Side-chain changes in a minibinder against the ribonuclease P protein component

The target is the ribonuclease P protein component from an Actinomycetes bacterium.

Target sequence: MLPRHNRIVEPGDFRQVVRRGDKRVTAHLIVYRCPSELVRVGVIVTAKCGNAVVRNTLRRRTRAITRTLIDGGSLTGDVIFRFRCEGSVPSFIELKSEIDDAVSAWSRP

Starting binder sequence: MIEQLSPEARAFLRELSPLFERGELVIFPKDKRGRPVEIDTPEELVAFLLENEEEMLEFLRFLRQ

This is the structural model for those sequences.
């Protein structure tokens, strides 16, 4: 019997826990997906992405894009969008393209 | 009210509250009727957990990664 390492990370290091699996890195995002009968989306936008106005814009755009995909049946399961914001903030077109690409890679059950 | 949540739910609430307060996290679940819900404050998370604890805990465990 081989032990499996499924340790929960310490509570104070929530965002540093990375489980191997359905992870896709784009120019501006890290996208995580887990199959689920429910559809739940989380968006993480750190202070590196800008002030509160910029962060709110990114969250609203991500919500709008994902809602269209959910309504169209292209997005199922649990998805986390973590913004990387490494030097630049994505335009709406870049954000949509990156989300569309990530989601189409996981369209299969 | 928060006392009615499981220990696991309370731990998540404590861990995630600063992220909500700084505007760094928002969660868009659907409730049991399939209606979209937006959670961007600790109080909204509590309210959702009271109605949907088990399903939300599953998502929060995934979010933690």
């Amino acid at each position: 019997m081989l032990p499996r390492h499924n340790r929960i990370v310490e509570p104070g290091d929530f965002r540093q826990v990375v489980r191997r699996g359905d992870k896709r890195v784009t120019a501006h995002l890290i996208v995580y997906r887990c199959p689920s009968e429910l559809v739940r989306v989380g968006v993480i936008v750190t202070a590196k992405c800008g002030n509160a106005v910029v962060r709110n814009t990114l969250r609203r755009r991500t919500r709008a894009i994902t809602r269209t995909l959910i309504d169209g049946g292209s997005l199922t399961g649990d998805v986390i969008f973590r913004f990387r914001c490494e030097g630049s903030v994505p335009s709406f077109i870049e954000l949509k393209s990156e989300i569309d690409d990530a989601v189409s890679a996981w369209s299969r059950p | 009210m928060i006392e009615q949540l499981s220990p696991e739910a309370r731990a998540f609430l404590r861990e995630l509250s600063p992220l909500f307060e700084r505007g760094e996290l928002v969660i868009f679940p659907k409730d049991k009727r399939g209606r979209p819900v937006e959670i961007d404050t600790p109080e909204e998370l509590v309210a959702f957990l009271l109605e949907n604890e088990e399903e939300m805990l599953e998502f929060l465990r995934f979010l933690r990664q």

All structures and binding effects described here, however plausible, are computed predictions rather than measurements.

The starting binder is our template, and the first design changes E to K at position 38, in its second strand. It is predicted to bind more weakly. The glutamate lies against target R63 and forms a salt bridge with it, whereas the lysine version cannot be placed reliably on the target. Putting a positive charge beside that arginine probably turns an attraction into a repulsion.

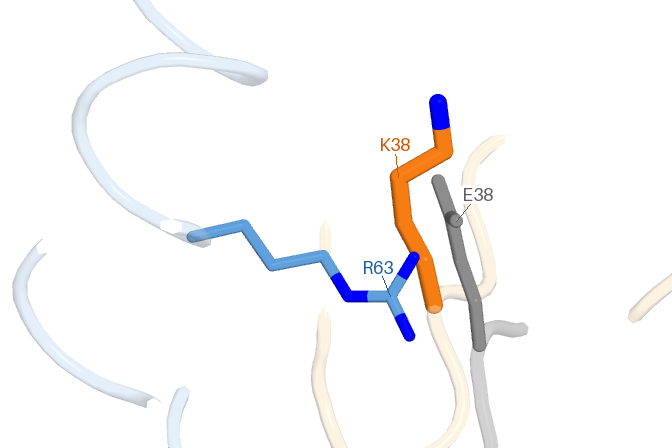
E to K at binder position 38 beside target R63, with the old side chain gray, the new one orange and the target's residues blue. Here and below, any dashes link polar atoms that lie close in one sampled model; the text follows the consensus of the predictions, so the two can differ.

Changing F to H at position 59, in the binder's third helix, makes the modelled interaction weaker. The phenylalanine rests on target R40, V41, D78 and I80; with histidine, no dependable binding arrangement emerges. Histidine is smaller and more polar, and is likely a poor match for the valine, the isoleucine and the aliphatic stretch of the arginine.

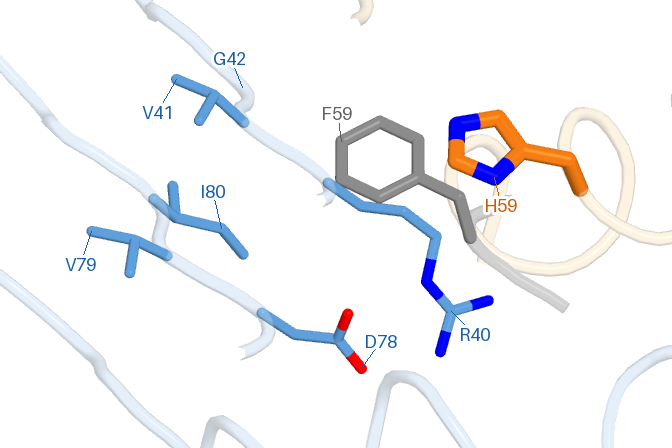
F to H at binder position 59, with target R40, V41, G42, D78, V79 and I80.

In the same helix, E to K at position 55 gives a design that is inferior by the score. Binder E55 touches target L38 and has a backbone-mediated hydrogen bond with target R40. The lysine design's position is uncertain, so I can only infer that a positive charge is unwelcome so near that arginine.

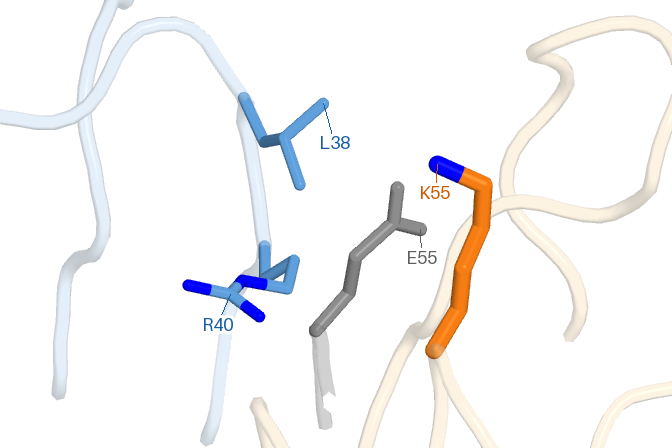
E to K at binder position 55, next to target L38 and R40.

The next design changes F to E at position 28, in the first strand, and predicted binding weakens. Binder F28 pairs its backbone with target V41 and lays its ring against target V41, V43 and R63. Glutamate might in principle pair with the arginine, but the model finds no convincing complex. The cost of burying a carboxylate beside the valines is a plausible reason.

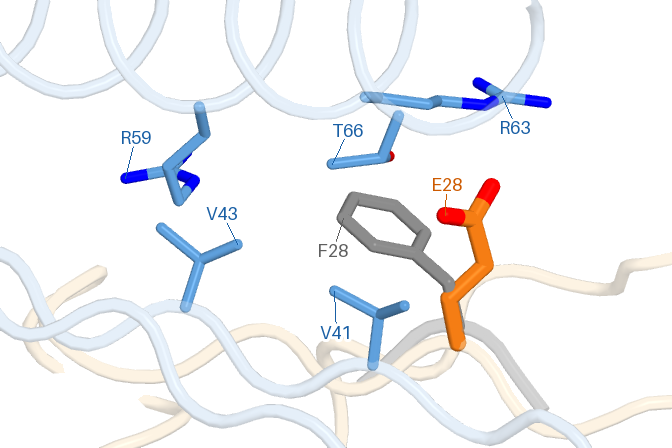
F to E at binder position 28, overlaid on the template's pose, with target V41, V43, R59, R63 and T66.

With L to I at position 25, also in the first strand, the design scores as inferior to the template. The leucine only grazes target V43 and I44, yet its isomer leaves the binding mode unresolved. Such light contacts do not explain the result.

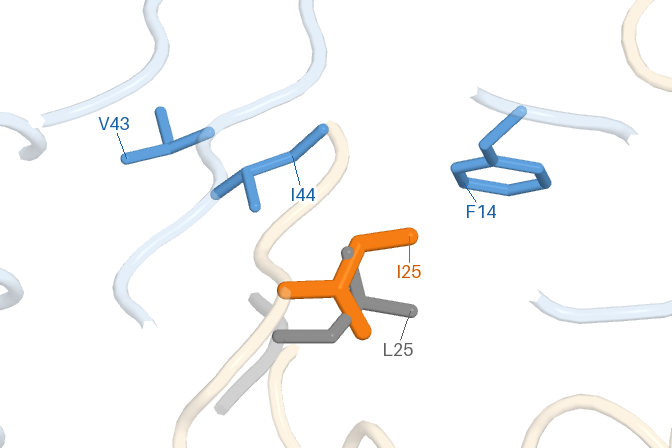
L to I at binder position 25, with target F14, V43 and I44.

Back in the third helix, F to Y at position 59 is predicted to weaken binding. The ring that meets target V41 and I80 is retained, but the binder no longer docks convincingly. I suspect that the site lacks either room or a suitable partner for the added hydroxyl. As with histidine, a more polar ring does not stand in for phenylalanine.

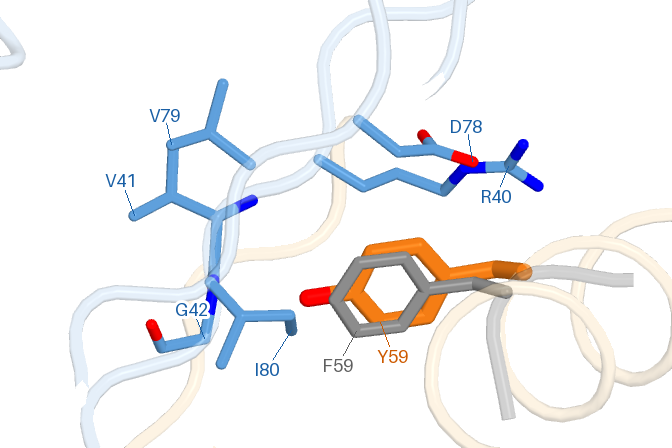
F to Y at binder position 59, superposed on the template's pose, among target R40, V41, G42, D78, V79 and I80.

One helical turn along, F to Y at position 62 also weakens the modelled interaction. Binder F62 covers a broad patch of the target's sheet, comprising Y32, R33, C34, D78, V79 and I80. The tyrosine design offers no trustworthy contacts to compare, though a ring so closely surrounded may have trouble accommodating a hydroxyl.

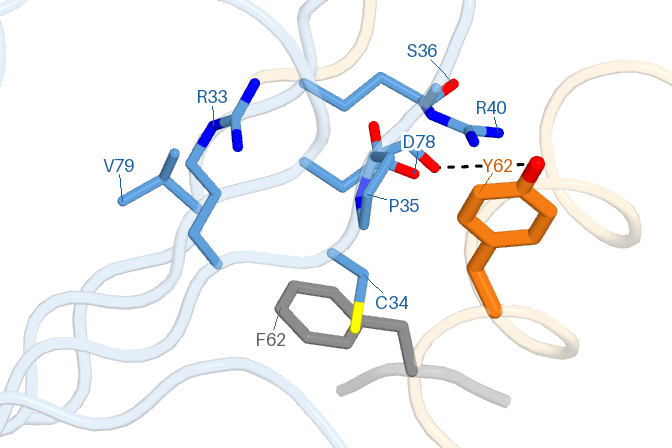
F to Y at binder position 62, with target residues including R33, C34, D78 and V79.

Changing R to W at position 22, in the first helix, is inferior by the score. Binder R22 takes part through a backbone hydrogen bond with target R55, and the tryptophan design has no well-defined placement. A backbone contact need not depend on the side chain, so the cause remains unclear.

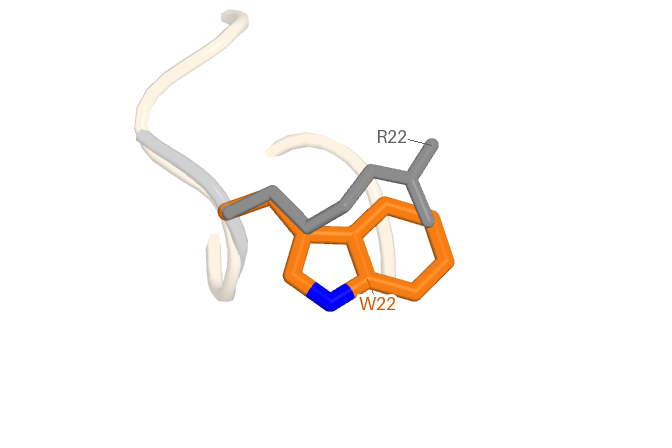
R to W at binder position 22, overlaid on the template's pose, with no target residue near enough to draw.

The change of F to H at position 28 leaves predicted binding about the same, and the template stays. Histidine preserves the backbone hydrogen bond to target V41 and still leans on target R63, but gives up the packing against target V41 and V43. Binder F59 also loses touch with target I80. Apparently this position does not require phenylalanine, and tolerates a polar, largely neutral ring better than a carboxylate.

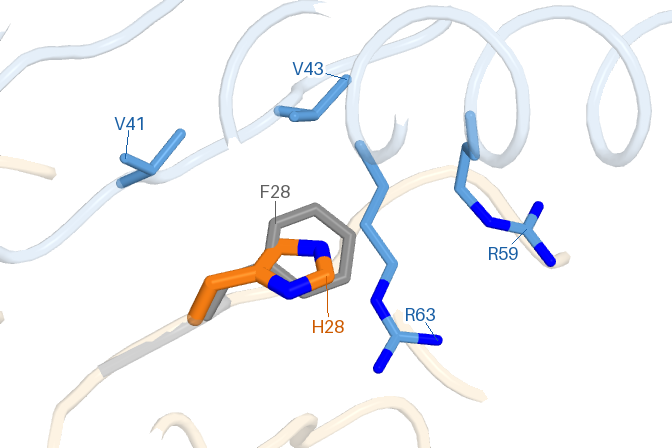
F to H at binder position 28, with target V41, V43, R59 and R63.

Nearby in the first strand, V to Q at position 26 scores about level with the template and is not kept. Both residues pair their backbone with target V43 and lie against target R59. Glutamine adds a hydrogen bond to that arginine while losing valine's packing on target V43, and these effects may roughly cancel.

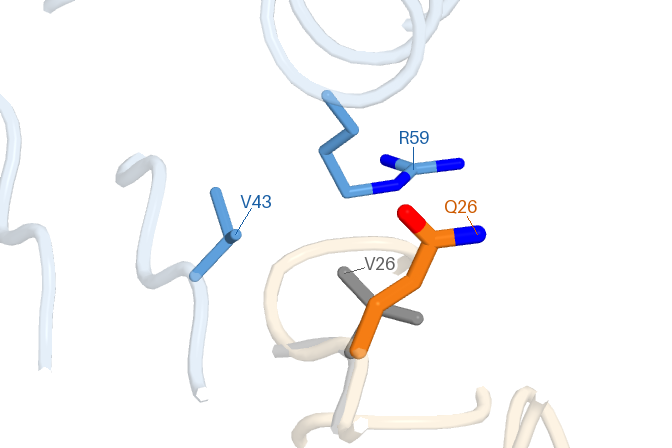
V to Q at binder position 26, beside target V43 and R59.

The next design changes P to V at position 29, in the same strand, and is predicted to bind far more tightly. Proline only brushes target V39 and R40, whereas valine settles against that arginine. Its neighbour, binder K30, now contacts target V39 and forms a backbone-to-backbone hydrogen bond with it. Binder D40 gains a salt bridge to target R59, although binder F59 loses its contact with target I80. Proline restricts the backbone and lacks an amide hydrogen, while valine favors an extended conformation, so my reading is that the strand can now pair more regularly along the target's sheet. This design becomes the template.

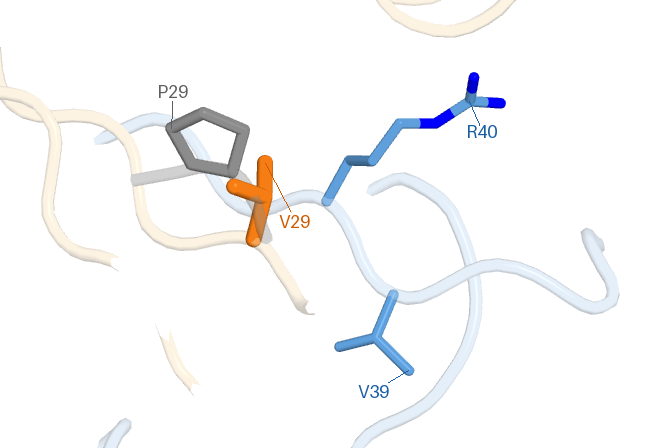
P to V at binder position 29, with target V39 and R40.

On this V29 template, F to V at position 62 makes the modelled interaction weaker. Phenylalanine here spans target Y32, R33, C34, D78 and I80, of which valine reaches only C34. Binder K30 also loses its hold on target V39, and binder D40 its salt bridge to target R59. Hydrophobic character alone seems insufficient, since the side chain must also be large enough to cover the patch.

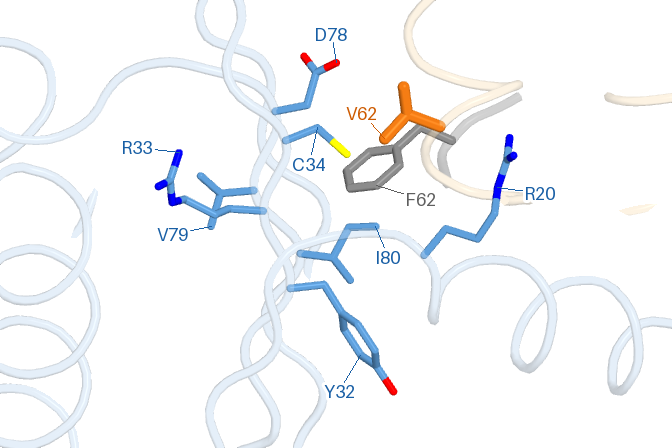
F to V at binder position 62, with target residues including Y32, R33, C34, D78 and I80.

A design with F to S at position 59 is far inferior by the score. In the template, the ring sits over target R40, V41, G42 and D78; with serine, the complex cannot be modelled with confidence. A small polar side chain presumably leaves that surface uncovered. Taken with histidine and tyrosine, this points to a need for both bulk and a nonpolar side chain.

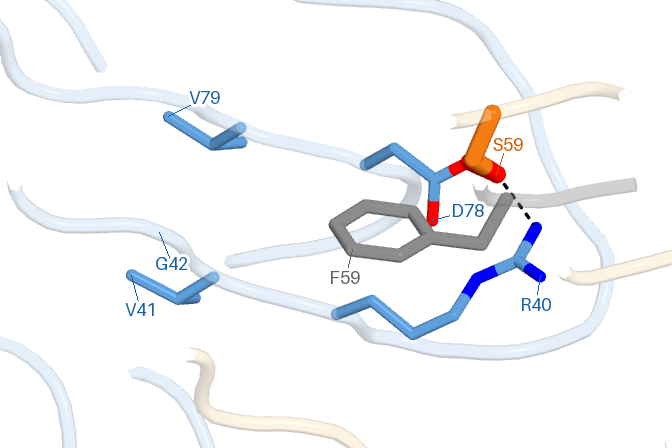
F to S at binder position 59, with target R40, V41, G42, D78 and V79.

Changing D to E at position 40, in a binder loop, makes little difference to predicted binding, and aspartate is retained. The aspartate forms a salt bridge with target R59, while the longer glutamate finds no consistent partner. The hydrogen bond and packing between binder K30 and target V39 disappear too. Since these losses cost so little, those contacts alone are unlikely to account for the large gain from V29.

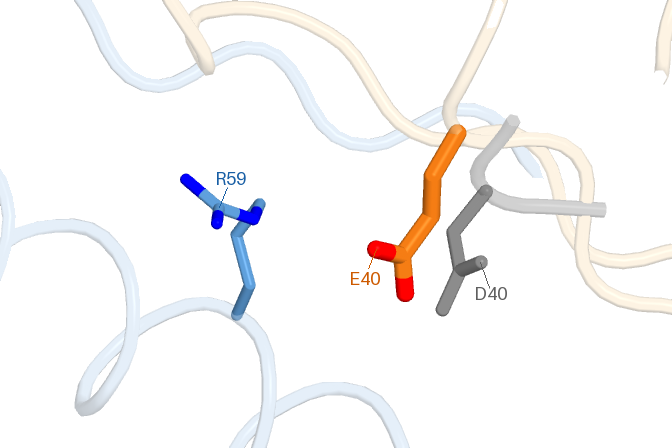
D to E at binder position 40, near target R59.

With F to I at position 28, the modelled interaction gets stronger. Isoleucine keeps the backbone hydrogen bond to target V41 and the contact with target R63, and trades packing on target V41 and V43 for target T66. The salt bridge from binder D40 to target R59 is lost. An uncharged, beta-branched residue may suit both the strand and this surface, which would fit with histidine bringing no gain and glutamate a loss on the earlier template. I28 joins V29 in the template.

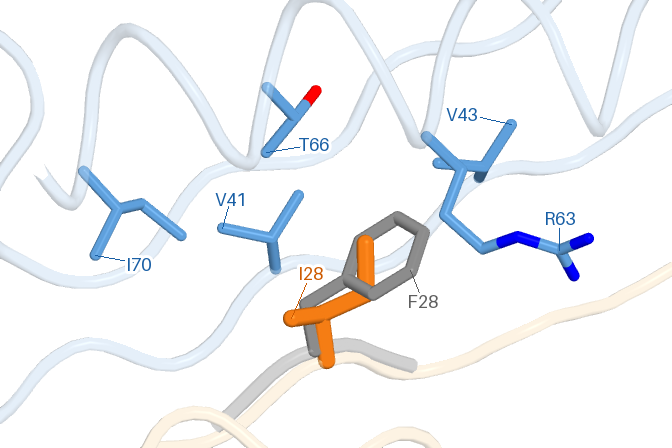
F to I at binder position 28, with target V41, V43, R63, T66 and I70.

In the second strand, P to I at position 36 gives a design that is superior by the score. Proline touches target R67; isoleucine keeps that contact and extends to I70 on the same target helix. Binder D40 also regains its salt bridge with target R59. The added nonpolar contact may be responsible, as may a backbone better suited to a strand, and this design cannot separate them. The change is carried forward.

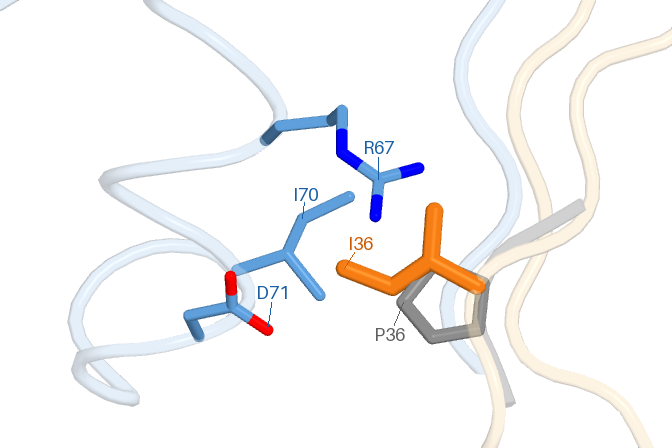
P to I at binder position 36, with target R67, I70 and D71.

That design is the best overall. It combines F to I at position 28, P to V at position 29 and P to I at position 36, and is predicted to bind far more tightly than the starting binder.

Final binder sequence: MIEQLSPEARAFLRELSPLFERGELVIIVKDKRGRIVEIDTPEELVAFLLENEEEMLEFLRFLRQ

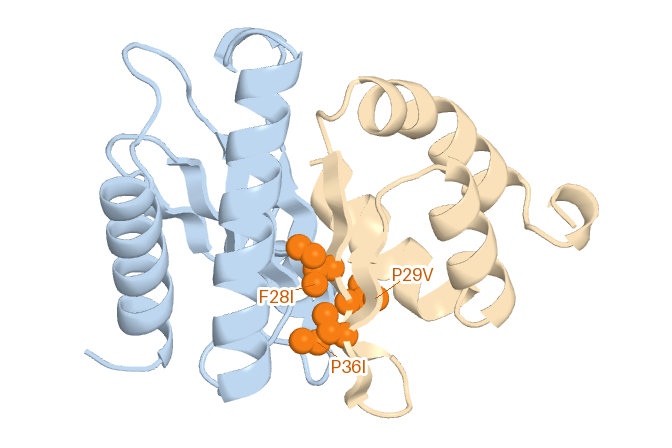
The whole final complex, with the target pale blue, the binder pale orange and the side chains that differ from the start as orange spheres.

For this target, the predictions favor a binder that extends its sheet, with the backbones of binder E24, V26, I28 and K30 pairing with target V45, V43, V41 and V39 respectively. They prefer beta-branched hydrophobic residues at binder positions 28, 29 and 36, where I28 meets target V41, R63 and T66, V29 meets target R40, and I36 meets target R67 and I70. Position 26 accepts valine or glutamine. On the binder's third helix, they favor phenylalanine at both 59 and 62, covering the target's sheet around V41, C34 and D78, with binder L63 alongside on target I44 and I80. Acidic binder residues complement the target's arginines: E38 by R63 and R67, E55 and E58 by R40, and, less critically, D40 by R59 and R63.

The predictions argue against proline at binder positions 29 and 36, lysine at 38 or 55, glutamate at 28, and smaller or more polar replacements for F59 and F62. They also favor keeping binder R22 over tryptophan and L25 over isoleucine, for reasons the contacts do not reveal.